A phenylalanine, directly following another on a helix of the sulfurtransferase-like selenium metabolism protein YedF from Carboxydothermus islandicus, offered a flat, oily ring to a 77-residue minibinder. Around it lay more hydrophobic helical surface and an acidic loop.

Target: MFSLAEIYENVIIYIKEYYKRVMDVDIHDLASKLAPFFESKSEIAGTVLFIQGESLGRGDEELGKILMKNFLTTLAGNDELPEALLFVNSGVKLVVEGSSVLGPLKILEEKGVYLGACGTCLDYFKLKDKVVAGEITNMGNIVSYLTKSLKVISL

Starting binder: DLSKYGLSEEVKRRFRRIKRKLYRLSRGKLSEEEGRAVVKEAEAVILMVLAEIKERMGREALHEGFREVIRELFESQ

Backbone model:
């Protein structure tokens, strides 16, 4: 049996060969035939982290900032990653220029974690033009994530 | 960078999910059966992305679109 590393390399080869065939095939027909396999229960699966401030926990503010950095750095190295991180209130400050956690946040985004920052909150703090990790989103999308996910962890 | 293609929210979510599964596969954290399932899911998601690229930007965009999809899935840091 192949090692997992060999399986990964074969995925790359397979997809490159598949591209050659796809250029000669009607992609819309093929996609529509495959869509039913992925249509059942399009719930937001997985864990959502709801980050309500730039400090982790209540109590000491400076310790909370240290803990948030440690948490996000550790999370970015995990094998299991959440579906999304959602930032509201002062938590939106974590995704803007100057934030000490941009490194781990960009790693999470690169690995496929959704980062959504509340646009209303960014407007309040006048930071909308300063976002450098993730995207600006709205309360409708945030509520959708919070109500449709399998698990929400509020920080 | 797939943002210029205006993919639907559902396709973007599926694309992010497959990125996370491929990451776990590259780390040796999946069984052989799980790895084969990830490969099959990746194929379907790539087709969905390419179908939306073709619909929104035409057949001429497919070559560059496919290259960018491969870069996002397998060649990003």
């Amino acid at each position: 049996m192949f090692s997992l590393a060999e399986i990964y390399e074969n995925v790359i080869i397979y997809i490159k060969e598949y591209y050659k065939r796809v250029m000669d095939v009607d992609i819309h027909d093929l996609a529509s035939k495959l869509a039913p396999f992925f249509e059942s229960k399009s719930e937001i699966a997985g864990t959502v982290l709801f980050i309500q401030g730039e400090s982790l926990g209540r109590g000491d503010e400076e310790l909370g900032k240290i803990l948030m950095k440690n948490f996000l750095t550790t999370l970015a190295g995990n094998d299991e990653l959440p579906e999304a991180l959602l930032f509201v209130n002062s938590g939106v400050k974590l995704v803007v220029e100057g934030s000490s956690v941009l490194g781990p946040l960009k790693i999470l985004e690169e690995k496929g974690v959704y980062l959504g920052a509340c646009g209303t909150c960014l407007d309040y703090f006048k930071l909308k033009d300063k976002v450098v990790a993730g995207e600006i989103t709205n309360m409708g999308n945030i509520v959708s994530y919070l109500t449709k996910s399998l698990k929400v962890i509020s920080l | 960078d797939l943002s210029k293609y205006g993919l639907s929210e559902e396709v973007k979510r599926r694309f992010r999910r497959i990125k996370r599964k491929l990451y776990r596969l590259s780390r040796g954290k999946l069984s052989e059966e799980e790895g084969r399932a990830v490969v099959k899911e990746a194929e379907a998601v790539i087709l969905m992305v390419l179908a939306e690229i073709k619909e929104r930007m035409g057949r001429e965009a497919l070559h560059e679109g496919f290259r960018e999809v491969i870069r996002e899935l397998f060649e990003s840091q």

All structures and binding effects described here were predicted by computation, and none was measured.

The binder's first helix laid basic side chains along the target's Asp79, Glu80 and Glu83. Its second helix met Phe38, the ring just mentioned, and its third covered target residues from Tyr8 to Met23. Each candidate was built on, and compared with, the best design so far, called the baseline.

The first candidate, R20K+R24K in the first helix, was predicted to bind far worse. Binder Arg20 had formed a salt bridge with target Glu83 and a hydrogen bond to the Gly112 backbone, while Arg24 had paired with target Glu80. The lysine version could not be placed reliably. Since charge was preserved, arginine's reach and broad hydrogen-bonding group probably mattered, at one position or both.

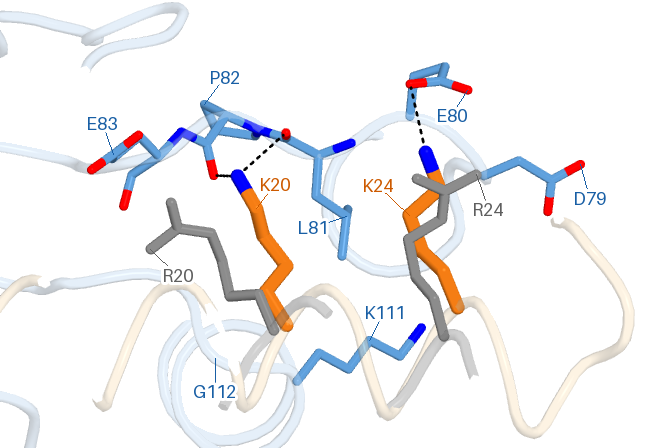
R20K+R24K beside target Asp79, Glu80, Glu83 and Gly112, with old side chains in gray, new ones in orange and target residues in blue. Each close-up shows one of several predicted models, with close polar atoms joined by dashes; the description keeps to bonds found in a majority of the models.

With K19Y, in the same helix, predicted affinity fell sharply. Binder Lys19 had donated a hydrogen bond to the backbone of target Glu110 and rested against Gly112. No dependable binding arrangement emerged with tyrosine, whose rigid ring may have been unable to follow the flexible lysine's path.

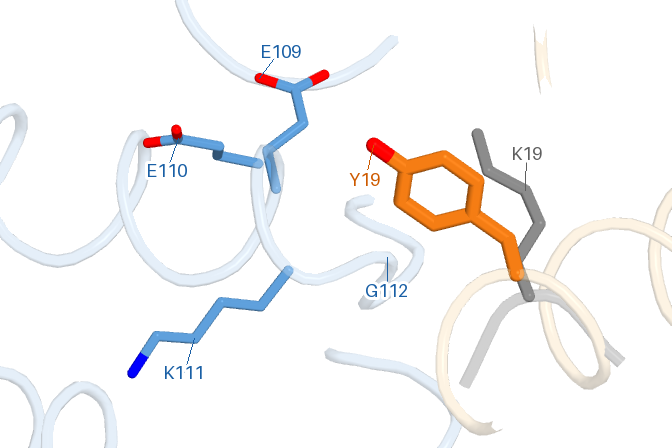
K19Y near target Glu110, Lys111 and Gly112.

R24Y made the modelled interface deteriorate severely. Tyrosine had no charge with which to replace binder Arg24's salt bridge to target Glu80, and the binder's position became uncertain. As a lone substitution, it pointed to Arg24 as important in its own right.

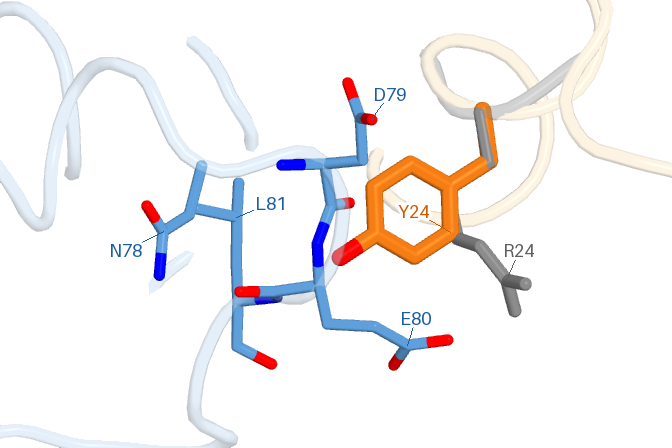
R24Y, laid onto the earlier design's pose, beside target Asp79 and Glu80.

The candidate R24Q+R27Q was predicted to bind much worse. These first-helix arginines had paired with target Glu80 and Asp79, respectively. Glutamine can donate hydrogen bonds but is neutral, and again no convincing complex formed. The change at 24 might have sufficed, so the role of binder Arg27 remained open.

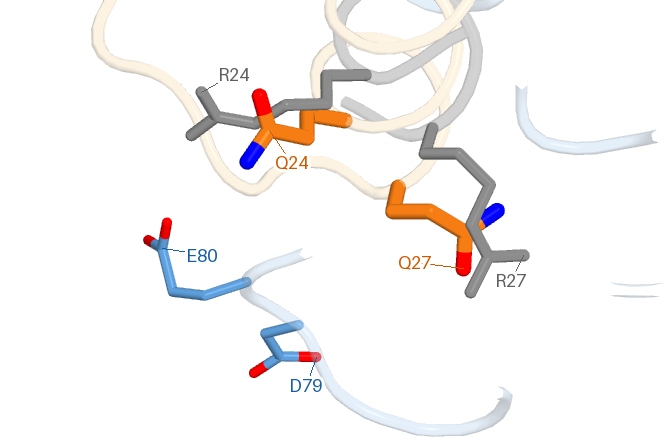
R24Q+R27Q opposite target Asp79 and Glu80.

A51V, in the second helix, left predicted affinity about level. Binder Ala51 had only grazed target Ile27, and the larger valine packed against it. That extra hydrophobic contact brought no clear benefit, so the starting design remained the baseline.

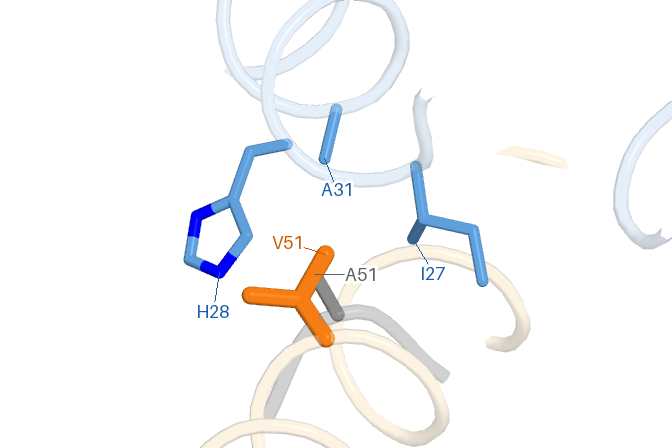
A51V near target Ile27, His28 and Ala31.

The modelled interface improved with R14L, in the first helix. Binder Arg14 had lain against target Phe38 and hydrogen-bonded to its backbone, whereas leucine hardly reached it. Elsewhere, binder Lys21 gained a salt bridge to target Glu43, and Glu32 and Arg36 met target Phe2, although some second-helix contacts were lost. The benefit may therefore have come from the binder settling differently. R14L entered the baseline.

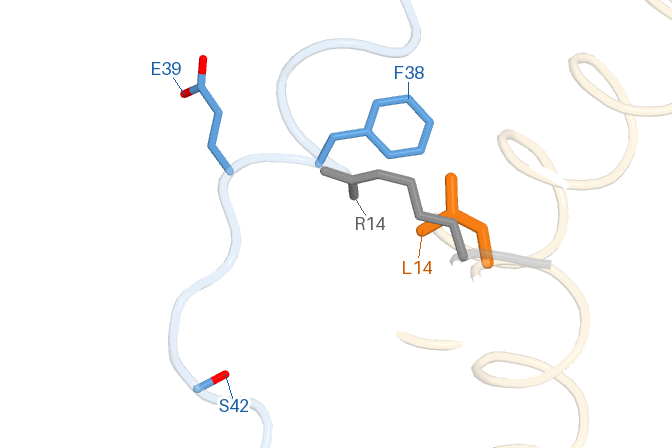
R14L beside target Phe38, Glu39 and Ser42.

Predicted affinity rose with R17W, one helical turn along. Binder Arg17 had touched only target Glu43, but tryptophan spread across Phe38, Lys41, Glu43 and Ile44. Its broad ring system plausibly suited this mixture of hydrophobic groups and the aliphatic stems of charged residues. Binder Leu14 also reached target Ile44, and Arg13 paired with target Glu83. R17W was carried forward.

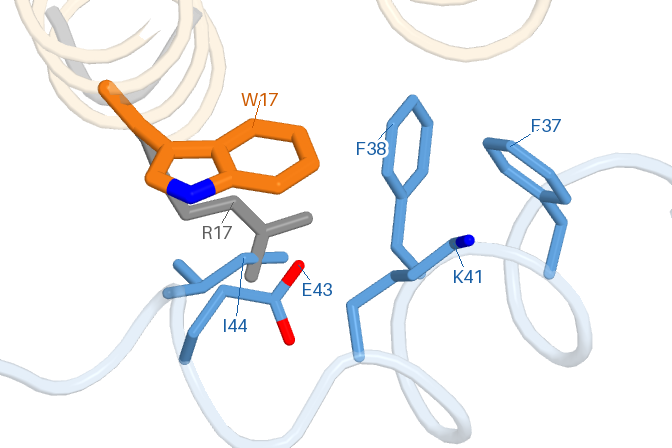
R17W among target Phe37, Phe38, Lys41, Glu43 and Ile44.

E52Q made no appreciable difference to predicted binding. Binder Glu52, in the second helix, had leaned on target Ile27, while glutamine kept no lasting contact. Neither the charge nor that contact seemed important, and the baseline stood.

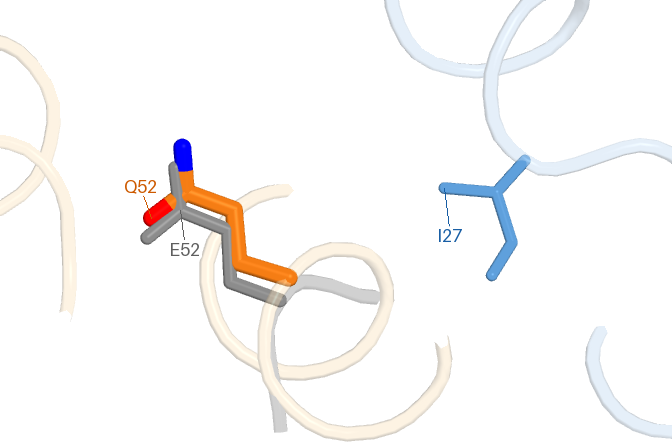
E52Q near target Ile27.

The modelled interface also held steady with E41Q, earlier in that helix. Binder Glu41 had packed on target Phe37 and formed a salt bridge with target Lys41, but sat close to the like charge of target Glu43. Glutamine retained only the Phe37 contact. Losing an attraction and a repulsion together may have balanced out, and the substitution was not kept.

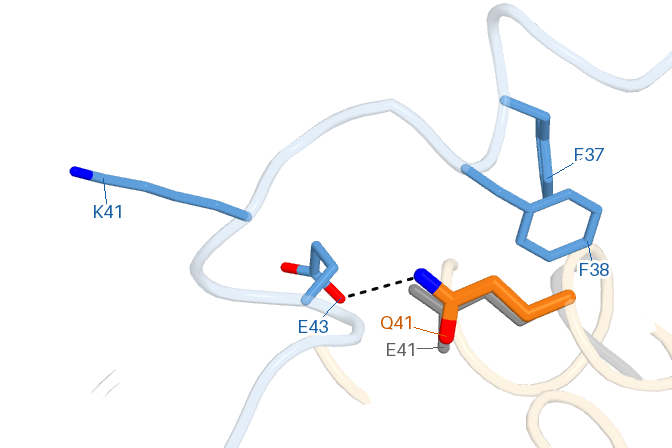
E41Q beside target Phe37, Lys41 and Glu43.

R20L, in the first helix, brought a steep fall in predicted affinity. Leucine still packed on target Glu83 and Gly112 and added Leu81, but could not supply arginine's hydrogen bond to the Gly112 backbone. Binder Arg13 also lost its salt bridge to target Glu83. Taken with the lysine candidate, this suggested that position 20 needed arginine's polar tip as well as a side chain to fill the space.

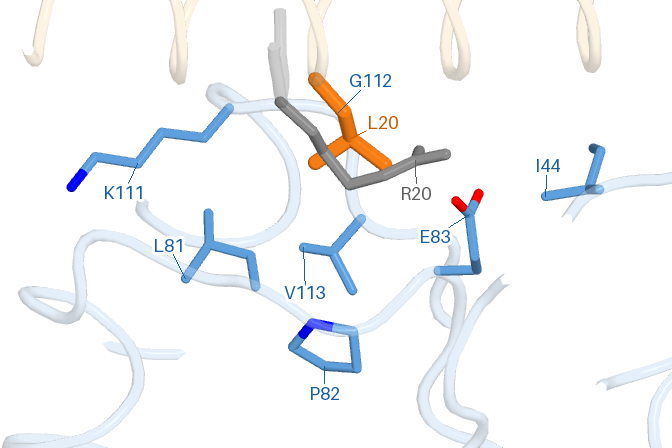
R20L near target Leu81, Glu83 and Gly112.

K40E+E43D, both in the second helix, was predicted to bind better. Binder Glu40 packed on target Phe37, which lysine had only brushed. At binder position 43, glutamate had rested on target Val11 and Tyr14; the shorter aspartate instead packed against and hydrogen-bonded to Tyr18 and formed a salt bridge with Arg21. Those partners suited a carboxylate, but the two substitutions arrived together and shared the credit. Both joined the baseline.

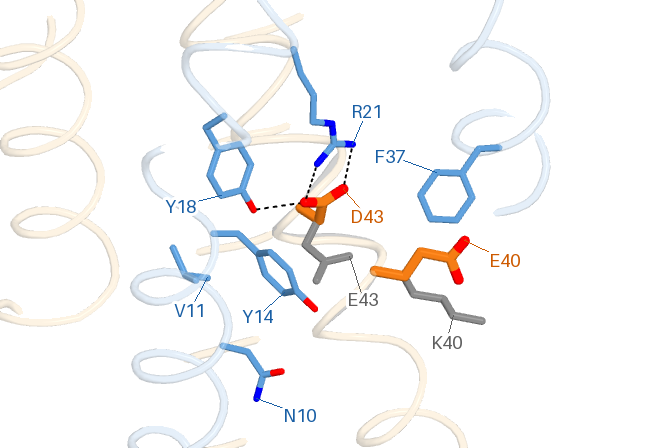
K40E+E43D with target Val11, Tyr14, Tyr18, Arg21 and Phe37.

With L50F, further along that helix, predicted affinity scarcely moved. Phenylalanine covered the same target residues as leucine, Tyr18 and Val22. Either hydrophobic side chain apparently served, and leucine stayed.

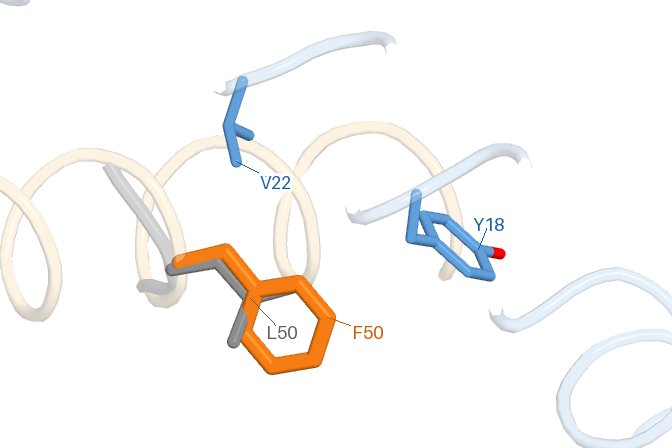
L50F against target Tyr18 and Val22.

The modelled interface deteriorated with A51V+R59Q. Binder position 51 switched from target Ile27 to Val22, while glutamine at 59, in the third helix, still packed on target Met23 as arginine had. Binder Trp17 slipped off target Phe38 and Lys41 toward Phe37. A51V had been neutral alone, which cast suspicion on R59Q, but that was on an earlier baseline and did not settle the cause.

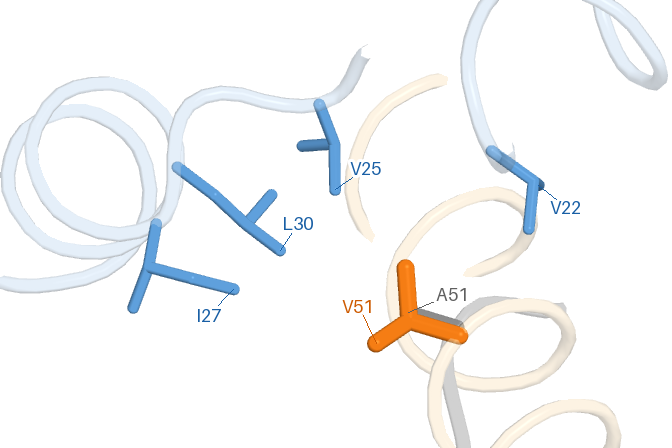
A51V near target Val22, Val25, Ile27 and Leu30.

L30Y, in the loop after the binder's first helix, was predicted to bind worse. Both leucine and tyrosine merely skimmed target Met1, so local contacts did not explain the result. Farther away, binder Trp17 lost target Lys41, and Lys54 lost its hydrogen bond to the backbone of target Val25.

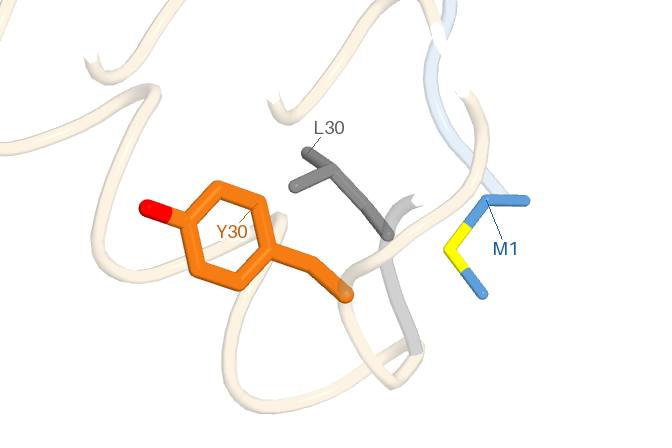
L30Y near target Met1.

Predicted affinity was essentially unchanged by L25S+F66V. In the first helix, serine gave up most of leucine's contact with target Met1 and Ile7. In the third, valine kept only Ile15 from the target patch of Val11, Ile15, Tyr18 and Tyr19 that phenylalanine had covered. New packing by binder Arg24, Ser26 and Arg27 may have compensated. The baseline was retained.

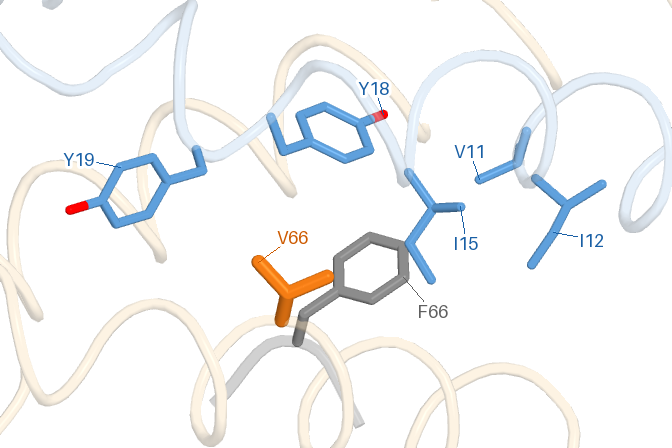
F66V facing target Val11, Ile15, Tyr18 and Tyr19.

M48E, in the second helix, lowered predicted affinity. Binder Met48 had nestled among target Leu30, Ala31, Leu34 and Phe38, whereas glutamate made only glancing contact with Ala31 and Ala35. A carboxylate is costly to remove from water, and this hydrophobic patch probably offered it little in return.

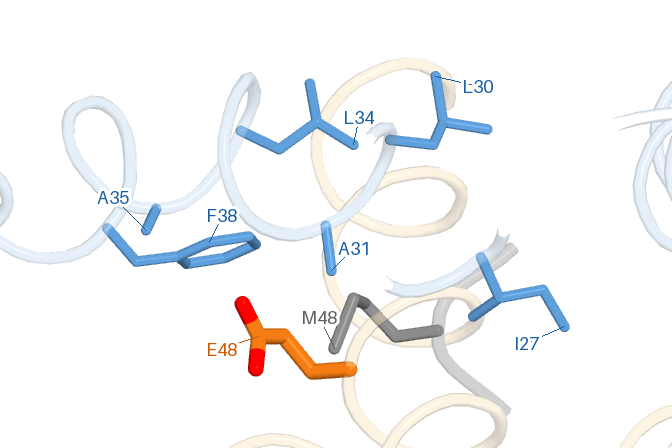
M48E near target Leu30, Ala31, Leu34, Ala35 and Phe38.

The modelled interface deteriorated greatly with W17R, which restored the original first-helix residue. Arginine hydrogen-bonded to the backbone of target Phe37 but surrendered tryptophan's packing on Phe38, Lys41, Glu43 and Ile44. Binder Arg13 and Lys21 lost their salt bridges too, suggesting that the ring had helped to seat its neighbours.

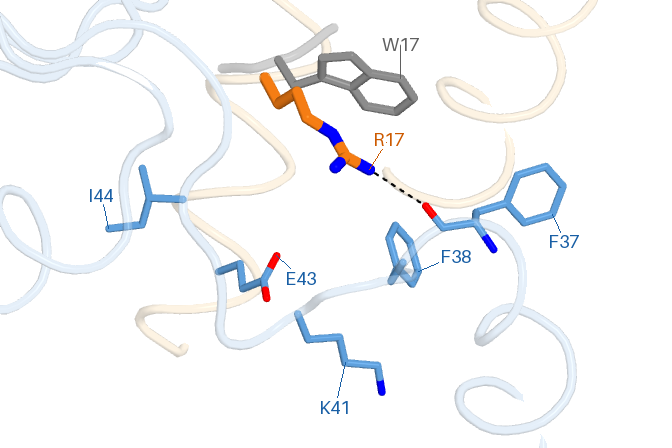
W17R among target Phe37, Phe38, Lys41, Glu43 and Ile44.

W17R+D43E was likewise predicted to bind far worse. Binder Arg17 found no stable partner, and glutamate at binder position 43 rested on target Tyr14, abandoning aspartate's bonds to Tyr18 and Arg21. Because W17R alone had already caused a large drop, the cost of D43E could not be separated out.

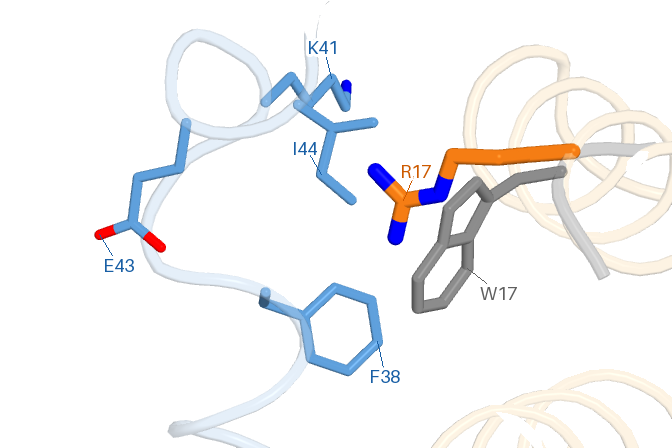
W17R near target Phe38, Lys41, Glu43 and Ile44.

The best design overall carried R14L+R17W+K40E+E43D. It was predicted to bind far better than the starting design, and its interface was modelled with confidence.

Final binder: DLSKYGLSEEVKRLFRWIKRKLYRLSRGKLSEEEGRAVVEEADAVILMVLAEIKERMGREALHEGFREVIRELFESQ

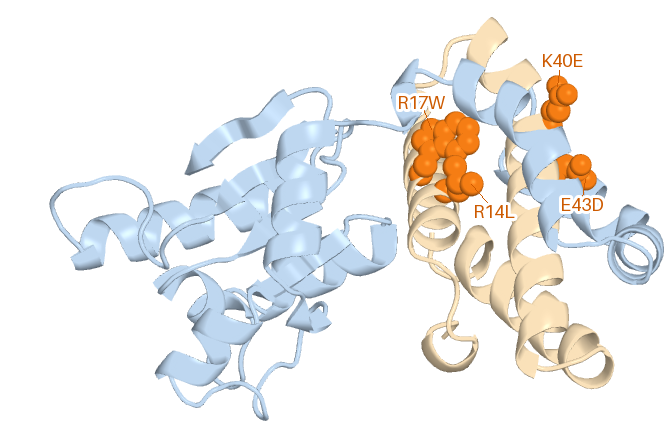
The final complex, with the target in pale blue, the binder in pale orange and side chains that differ from the start as orange spheres.

Overall, the predictions favored a binder that met the target's acidic loop and nearby backbone with long basic side chains: Arg24 for Glu80, Arg20 for Glu83 and Gly112, and Lys19 for Glu110. Around target Phe38 and Ile44 they favored hydrophobic cover, above all from binder Trp17, with Leu14 beside it and Met48 extending over the target's Leu30 and Leu34. Binder Asp43, facing target Tyr18 and Arg21, was favored in combination with Glu40.

The modelled interface tolerated the substitutions tried at binder positions 41, 50 and 52, at 51 alone, and at 25 and 66 together, without gaining from them. The changes to avoid, on these predictions, were replacing the basic residues at 19, 20 and 24, even by swapping both arginines for lysine, giving up the tryptophan at 17, and putting an acid at 48. Tyrosine at 30 and the pairing of Val51 with Gln59 were also disfavored, for less certain reasons.